Engineer: The target is a DUF6508 domain-containing protein from Actinomycetes.

Target sequence: MPDATWLEAFEAADALTAEDRDFAWGGGQKTESGAIQMPYPAYSDRVRQLYRSLPGASIDWMKWMRGNPLLSDPSLLTAAPIADAARLATVYTRGERFNDGVFGHALQDGSIDAIVGRLRTWFESER

Starting nanobody, numbered sequentially: EVQLVESGGGLVQPGGSLTLSCAASGSVSSISIYAWYRQAPGKKRELVAGIYGSGSTYYMDSVKGRFTISRDNAKNSVYLQMNSLRAEDTAVYYCAAIEKPDIDTRKVYWGQGTLVTVSS

Backbone model:
């Protein structure tokens, strides 16, 4: 992967504000004319850019995630192989396609930050 | 392309029950959300219920406790069990499938609709 691709992910993560992390939900609310859309996360442009910049892994991500301790304790990424950061990123980016808000909640609970941190350590010190 | 075919509509008395079915075909593996909408004469189409790939559900307030959405991924089918039907539930019911190819894009596929009439 070119260095510019990784630097895009780091720049996107560094640009996030507290407001970006506390994303709003649209839709689902009853109006005078009734609800129009399923509830959806109103992700900011910065959150969307981070989403698009994260690495993917070509794996059966649903099988990989079952019973995986990285899902409940992402701090374990610090000592994990770099491929596990890409695999965990794949769980959250692919998961968002099937369940609205999965990525945003992973951003709020620190899991995305742990992924980016592991990628940064690898990029700077291990590759 | 995704094609959706609804069935199960009909005439039912107040307090009665109906089960609506929606059969999906085509490139269905990319569908993240199925939903039921309804449109009464002279009114805007409104969301009734939805179901995510995980099985998590959403219901409009007026149907909570009376309607149940479910999906059968093996049959690529979506169901709406409607109980305790009321006159205000009279509408054409539409199945919708929502594809999210990326975080920025939603594409909605619609069926032709099935009429539900609640009348004595």
């Amino acid at each position: 992967m070119p260095d510019a691709t990784w630097l895009e992910a780091f720049e996107a993560a560094d640009a996030l504000t507290a407001e970006d992390r506390d994303f709003a939900w649209g839709g689902g609310q009853k109006t005078e004319s009734g609800a129009i859309q399923m509830p959806y996360p109103a992700y900011s442009d910065r959150v969307r850019q981070l989403y698009r910049s994260l690495p993917g892994a070509s794996i059966d991500w649903m099988k990989w995630m079952r019973g995986n301790p990285l899902l409940s304790d992402p701090s374990l990424l610090t000592a994990a192989p770099i491929a596990d950061a890409a695999r965990l990123a794949t769980v959250y980016t692919r998961g968002e396609r099937f369940n609205d808000g999965v990525f945003g909640h992973a951003l709020q609970d620190g899991s995305i930050d742990a992924i980016v941190g592991r990628l940064r350590t690898w990029f700077e010190s291990e590759r | 392309e995704v094609q959706l075919v609804e069935s199960g509509g009909g005439l039912v008395q107040p307090g009665g029950s109906l089960t609506l079915s929606c059969a999906a075909s085509g490139s269905v593996s990319s569908i993240s959300i199925y939903a039921w909408y309804r449109q009464a004469p002279g009114k805007k189409r409104e969301l009734v219920a939805g179901i995510y790939g995980s099985g998590s559900t959403y219901y409009m307030d007026s149907v909570k406790g009376r309607f149940t959405i479910s999906r059968d991924n093996a049959k690529n089918s979506v169901y709406l069990q409607m109980n305790s039907l009321r006159a205000e539930d009279t509408a054409v019911y539409y199945c919708a499938a929502i594809e999210k190819p990326d975080i920025d894009t939603r594409k909605v596929y619609w069926g032709q609709g099935t009429l539900v009439t609640v009348s004595s």

Analyst: Every structure and outcome here is computed, with nothing measured in a lab.

Engineer: Is the nanobody's G50F, S54Q variant predicted to bind the target more strongly?

Analyst: No, it is predicted to bind more weakly. Binder G50 grazes target M38, and binder S54 hydrogen-bonds to target N99. The variant has no reliable pose, so crowding by phenylalanine is only a guess.

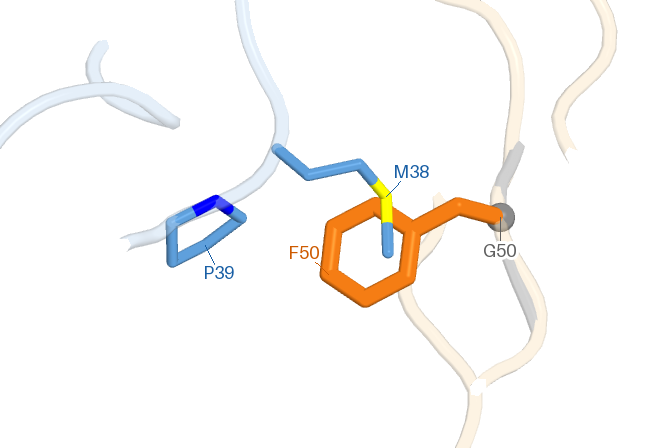
G50F overlaid on the parent pose near target M38 and P39, with the old residue gray, the new orange and the target blue. Throughout, dashed lines are the polar contacts of just the one model drawn; the text counts only contacts that most of the models share.

Engineer: Rank Y58F with I103L against the parent sequence: which binds more strongly?

Analyst: The parent, by prediction. Binder Y58 hydrogen-bonds to the backbone of target G28, and binder I103 rests against target Y43, R48 and Y51. The variant cannot be placed confidently; either the missing hydroxyl or leucine's different branching could matter.

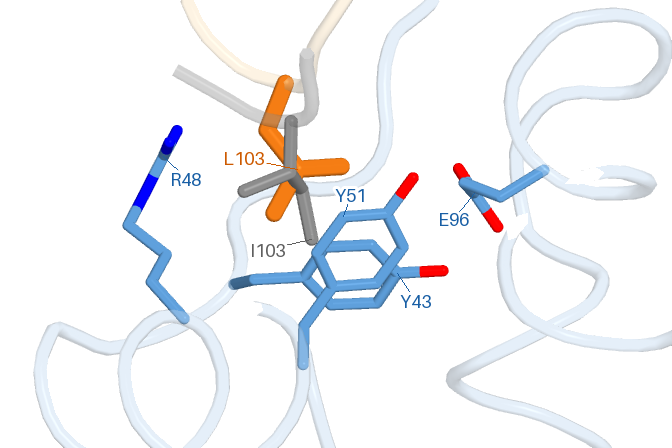
I103L near target Y43, R48, Y51 and E96.

Engineer: How would D104F change the interaction?

Analyst: It is expected to weaken it. Binder D104 forms salt bridges with target R48 and R52. No dependable pose emerges, probably because phenylalanine cannot supply that negative charge.

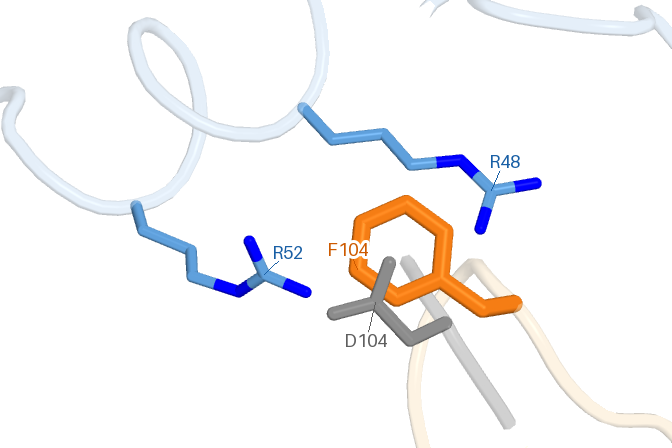
D104F beside target R48 and R52.

Engineer: What's the effect of K100N with P101W on binding?

Analyst: Negative, as modelled. Binder K100 pairs with target E96 and D100, while binder P101 brushes target R97. Neutral asparagine cannot keep those salt bridges, though the pose is uncertain and tryptophan may contribute.

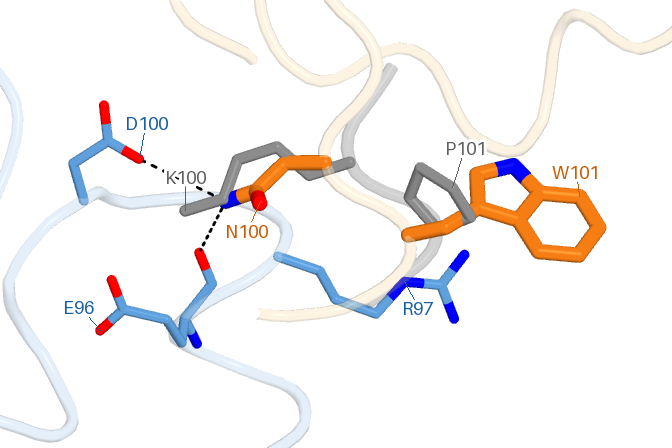
K100N and P101W near target E96, R97 and D100.

Engineer: Is the S29D, R106H variant predicted to bind more strongly?

Analyst: No, the prediction is weaker binding. Binder S29 only skims target F98, but binder R106 forms a salt bridge with target D100. Mostly neutral histidine would probably lose it, although there is no trustworthy pose to check.

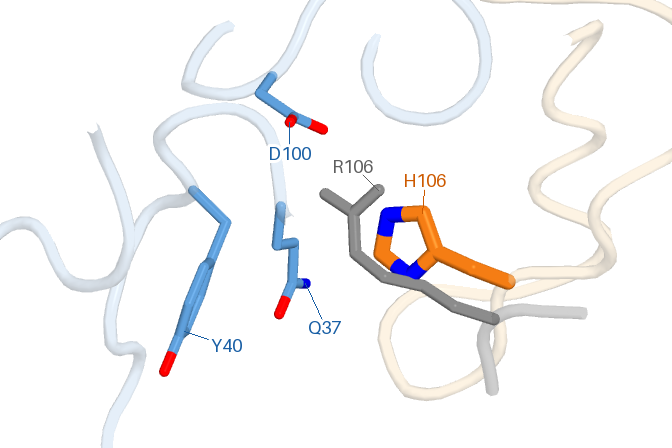
R106H near target Q37, Y40 and D100.

Engineer: Rank I33S against the parent sequence.

Analyst: The variant is predicted to be far stronger and becomes the parent. Both side chains contact target M38. Binder P101 gains a backbone hydrogen bond to target R97, and binder L47 and R106 gain packing against target I36 and Y40, respectively, while some other contacts disappear. The smaller residue may let the interface settle differently.

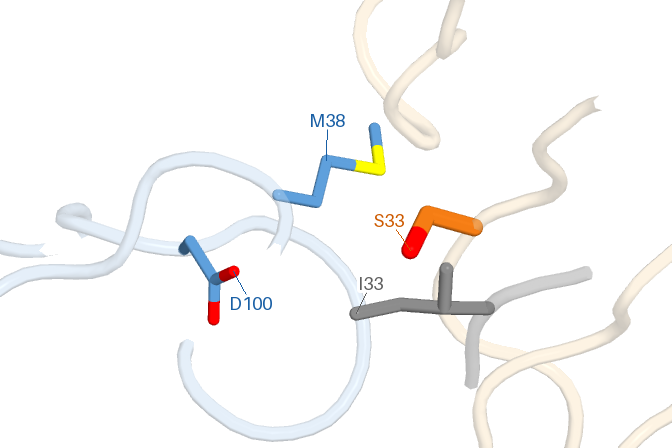
I33S beside target M38 and D100.

Engineer: How would S29T with S33G change the interaction?

Analyst: It would weaken it, according to the prediction. Binder position 29 still skims target F98, but glycine loses serine's contact with target M38. Position 33 may need some side chain, though the replacements aren't separated.

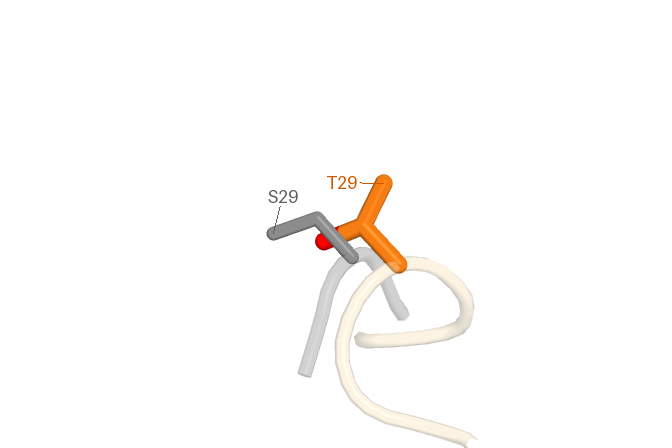
S29T, with no target residue near enough to draw.

Engineer: What's the effect of S32K with Y58F?

Analyst: Negative, and the predicted drop is large. Binder S32 lies against target F98, where lysine may be too long, and phenylalanine again lacks the hydroxyl for target G28. Without a credible pose, both explanations stay tentative.

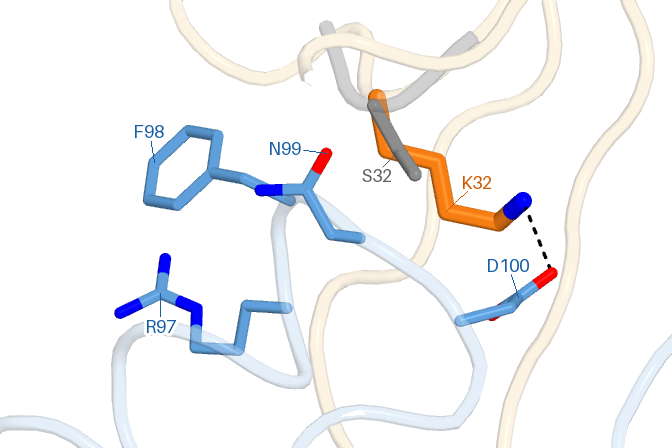
S32K near target R97, F98, N99 and D100.

Engineer: Is the Y34F, S54L variant predicted to bind more strongly?

Analyst: Yes, predicted binding improves, and both replacements carry forward. Binder position 34 grazes target M38 either way. Binder L54 keeps the backbone hydrogen bond to target N99 and adds packing against target F98 and N99. That larger nonpolar surface plausibly helps, though its effect isn't isolated.

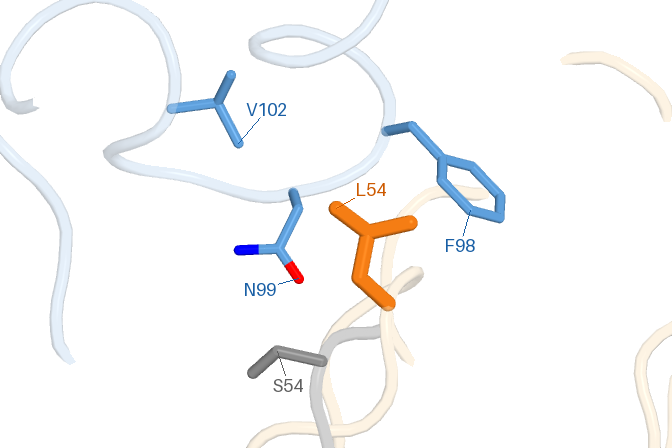
S54L near target F98, N99 and V102.

Engineer: Which binds more strongly, V28I with P101I or the parent sequence?

Analyst: The parent, by a wide computed margin. Binder position 28 has no lasting target contact either way. Binder I101 loses proline's backbone hydrogen bond to target R97, and binder L54 leaves target F98. Proline's rigidity may help shape CDR3.

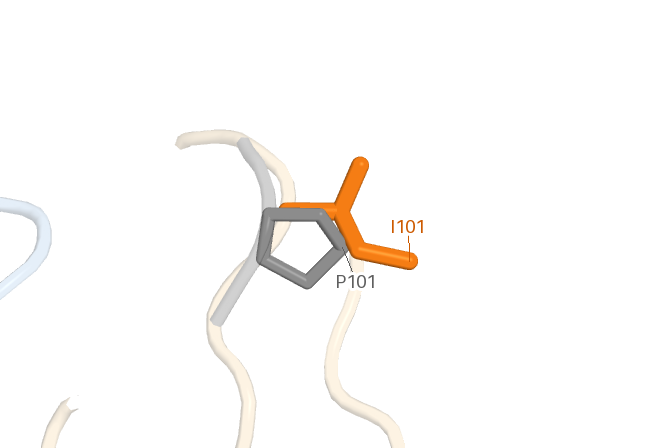
P101I, with no target residue within drawing range.

Engineer: How would P101I with I103M change the interaction?

Analyst: It is predicted to weaken it. Binder M103 still meets target Y43, R48 and Y51, but no longer E96. Binder position 101 again loses its bond to target R97, and binder D104 loses its salt bridge with target R52, consistent with a disturbed loop.

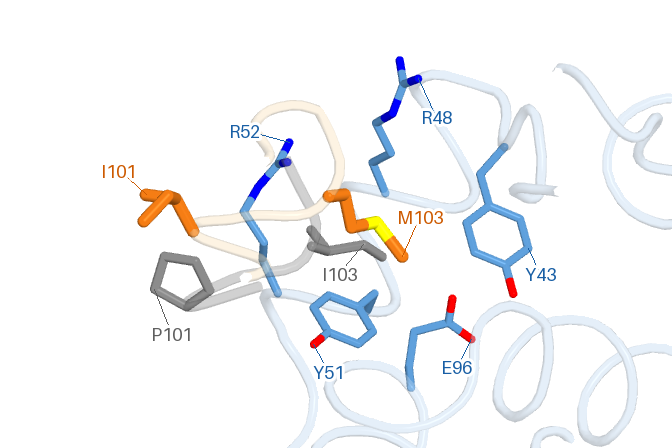
I103M and P101I with target Y43, R48, Y51, R52 and E96.

Engineer: What's the effect of S32G with R106Y?

Analyst: Positive, by prediction, so both join the parent sequence. Glycine gives up serine's hydrogen bonds to the backbone of target R97 and F98. Tyrosine trades the salt bridge with target D100 for a hydrogen bond and packing. Binder I98 now reaches target M38, and binder D102 pairs with target R52. These gains may outweigh the losses, but neither replacement earns sole credit.

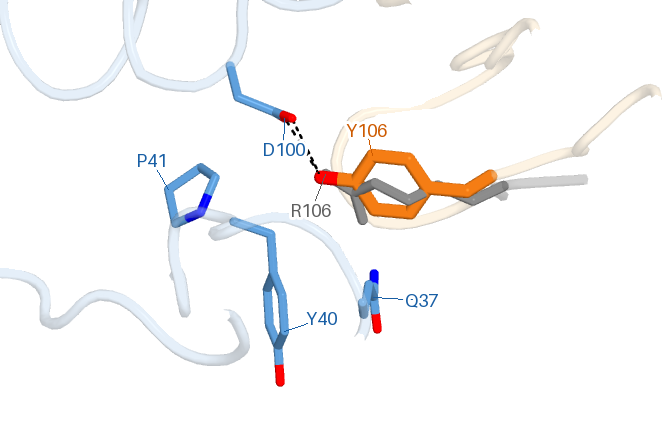
R106Y near target Q37, Y40, P41 and D100.

Engineer: Is the I103F, D104S variant predicted to bind more strongly?

Analyst: No, its modelled binding is weaker. Phenylalanine adds contacts with target V47, E96 and F103, but serine leaves just a hydrogen bond to target R48 in place of salt bridges with R48 and R52. Extra packing may not make up for lost charge pairing.

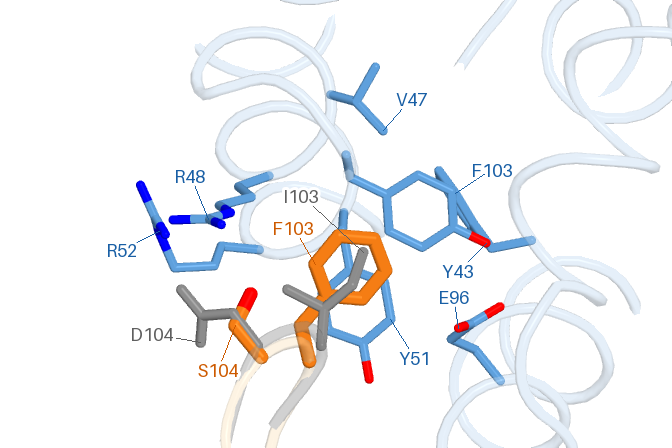
I103F and D104S near target Y43, V47, R48, Y51 and R52.

Engineer: Rank G53M with I103Y against the parent sequence.

Analyst: The parent is predicted to be much stronger. The backbone of binder G53 hydrogen-bonds to target F98 and N99, and binder I103 nestles against target Y43, R48 and Y51. Added bulk could disrupt either site, but the variant's pose is unresolved.

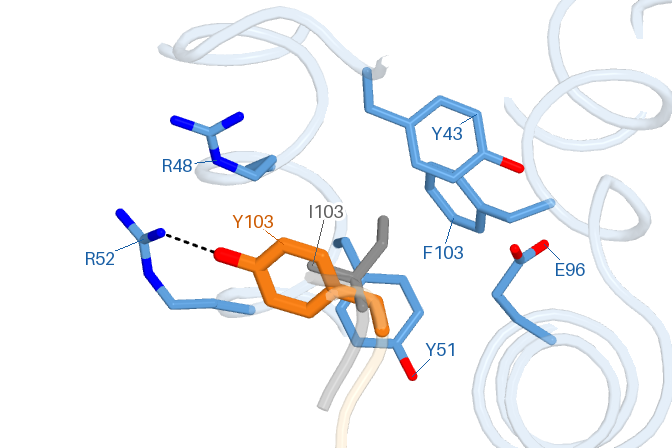
I103Y near target Y43, R48, Y51 and E96.

Engineer: How would I31Y with G32V change the interaction?

Analyst: It is expected to weaken it greatly. Binder Y31 makes fuller contact with target F98, but binder V32 loses glycine's light touch on target R97 and F98. Binder S33 and A35 also leave target M38, and binder Y37 loses its hydrogen bond to target I36, suggesting a wider displacement.

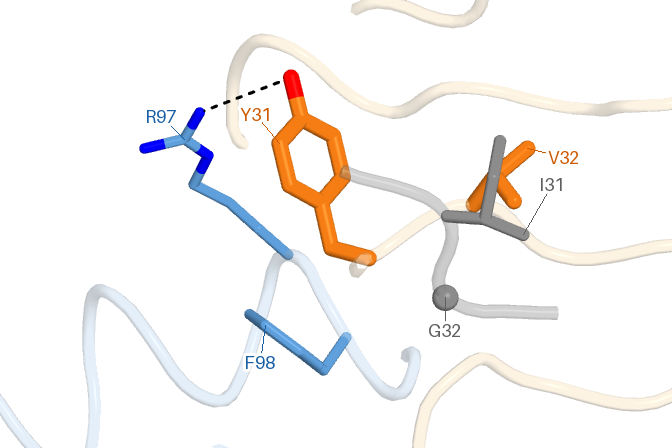
I31Y and G32V beside target R97 and F98.

Engineer: What does G32F do to binding?

Analyst: Negative, sharply so in the prediction. Phenylalanine loses glycine's light contact with target R97 and F98. Binder S33 also leaves target M38, and binder G53 loses its bond to target N99. This lone replacement suggests that position 32 has little room.

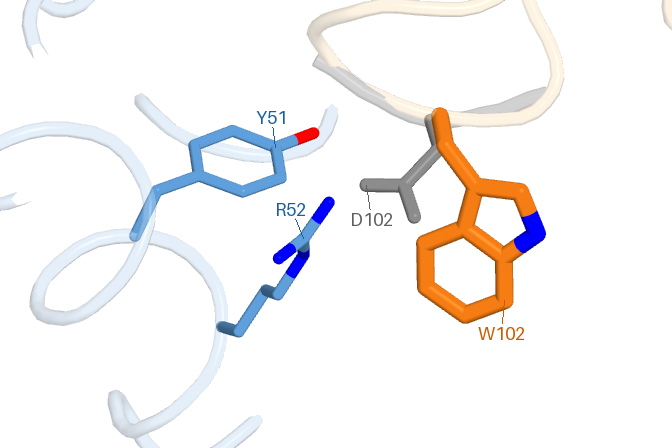
D102W, the replacement considered alongside S33V, near target Y51 and R52.

Engineer: Is the S33V, D102W variant predicted to bind more strongly?

Analyst: No, its predicted binding is far weaker. This variant comes just before G32F in the series and shares its parent sequence. Binder V33 still contacts target M38, but binder W102 loses the salt bridge with target R52 and finds no steady partner. Lost charge and renewed bulk at position 33 could both contribute.

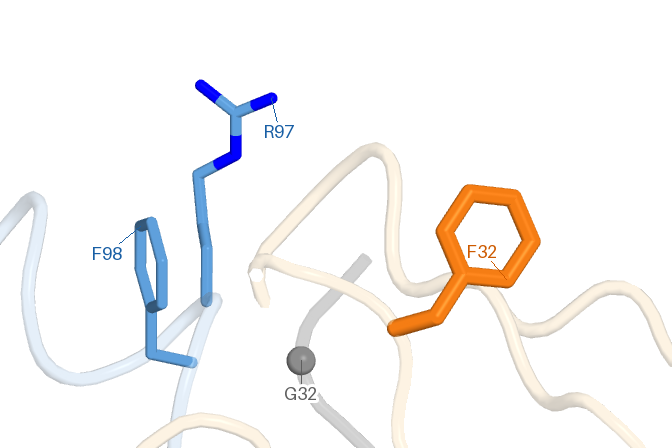
G32F, on the same parent sequence, beside target R97 and F98.

Engineer: Rank I51T with I103V against the parent sequence.

Analyst: They look equivalent in the prediction, so the parent stays. Binder position 51 grazes target M38 either way, and binder V103 keeps isoleucine's contacts with target Y43, R48 and Y51. Valine's similar branching may suffice, although binder S33 loses its packing against target M38.

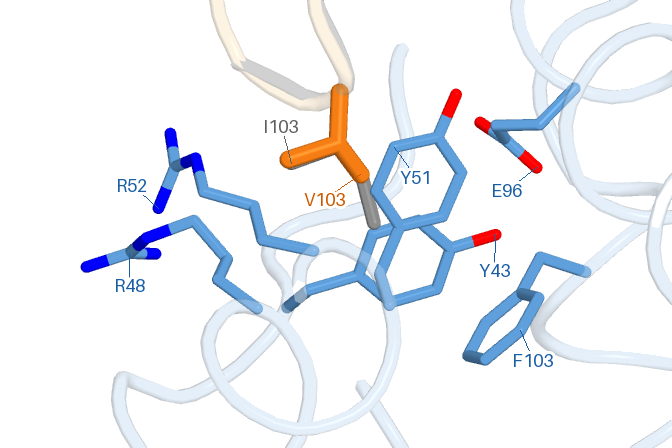
I103V near target Y43, R48, Y51 and E96.

Engineer: Which design is best overall?

Analyst: The one carrying S32G, I33S, Y34F, S54L and R106Y, predicted to bind far better than the start: EVQLVESGGGLVQPGGSLTLSCAASGSVSSIGSFAWYRQAPGKKRELVAGIYGLGSTYYMDSVKGRFTISRDNAKNSVYLQMNSLRAEDTAVYYCAAIEKPDIDTYKVYWGQGTLVTVSS

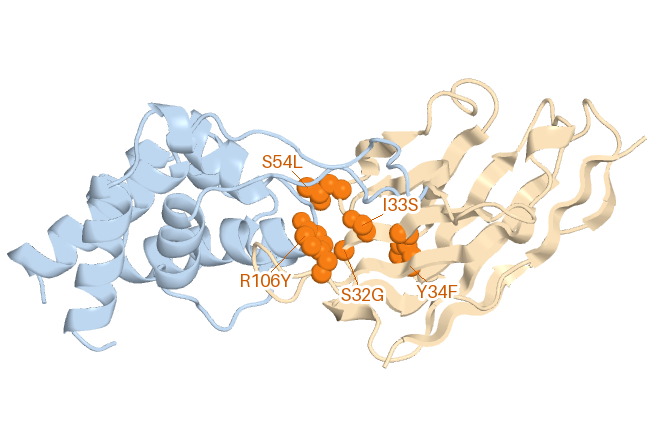
The final complex, with the target pale blue, the binder pale orange and side chains differing from the start as orange spheres.

Engineer: What does this target want from a binder?

Analyst: The predictions favor matched charges in CDR3: binder K100 against target E96 and D100, and binder D102 and D104 at the target's R48 and R52 patch. They also favor proline at binder position 101, isoleucine or valine at 103, and tyrosine at 106 together with glycine at 32.

Binder S33, A35, L47, Y52 and I98 surround target M38, while binder Y37 bonds to the backbone of target I36 and binder Y58 covers target G28 and P39. Binder G53 and nonpolar L54 suit target F98 and N99.

The predictions disfavor bulk at binder positions 32 and 33 and losing the acid at 104. Less certainly, since those replacements come paired, they disfavor enlarging binder G50 or G53, removing the Y58 hydroxyl, or neutralizing binder K100 or D102.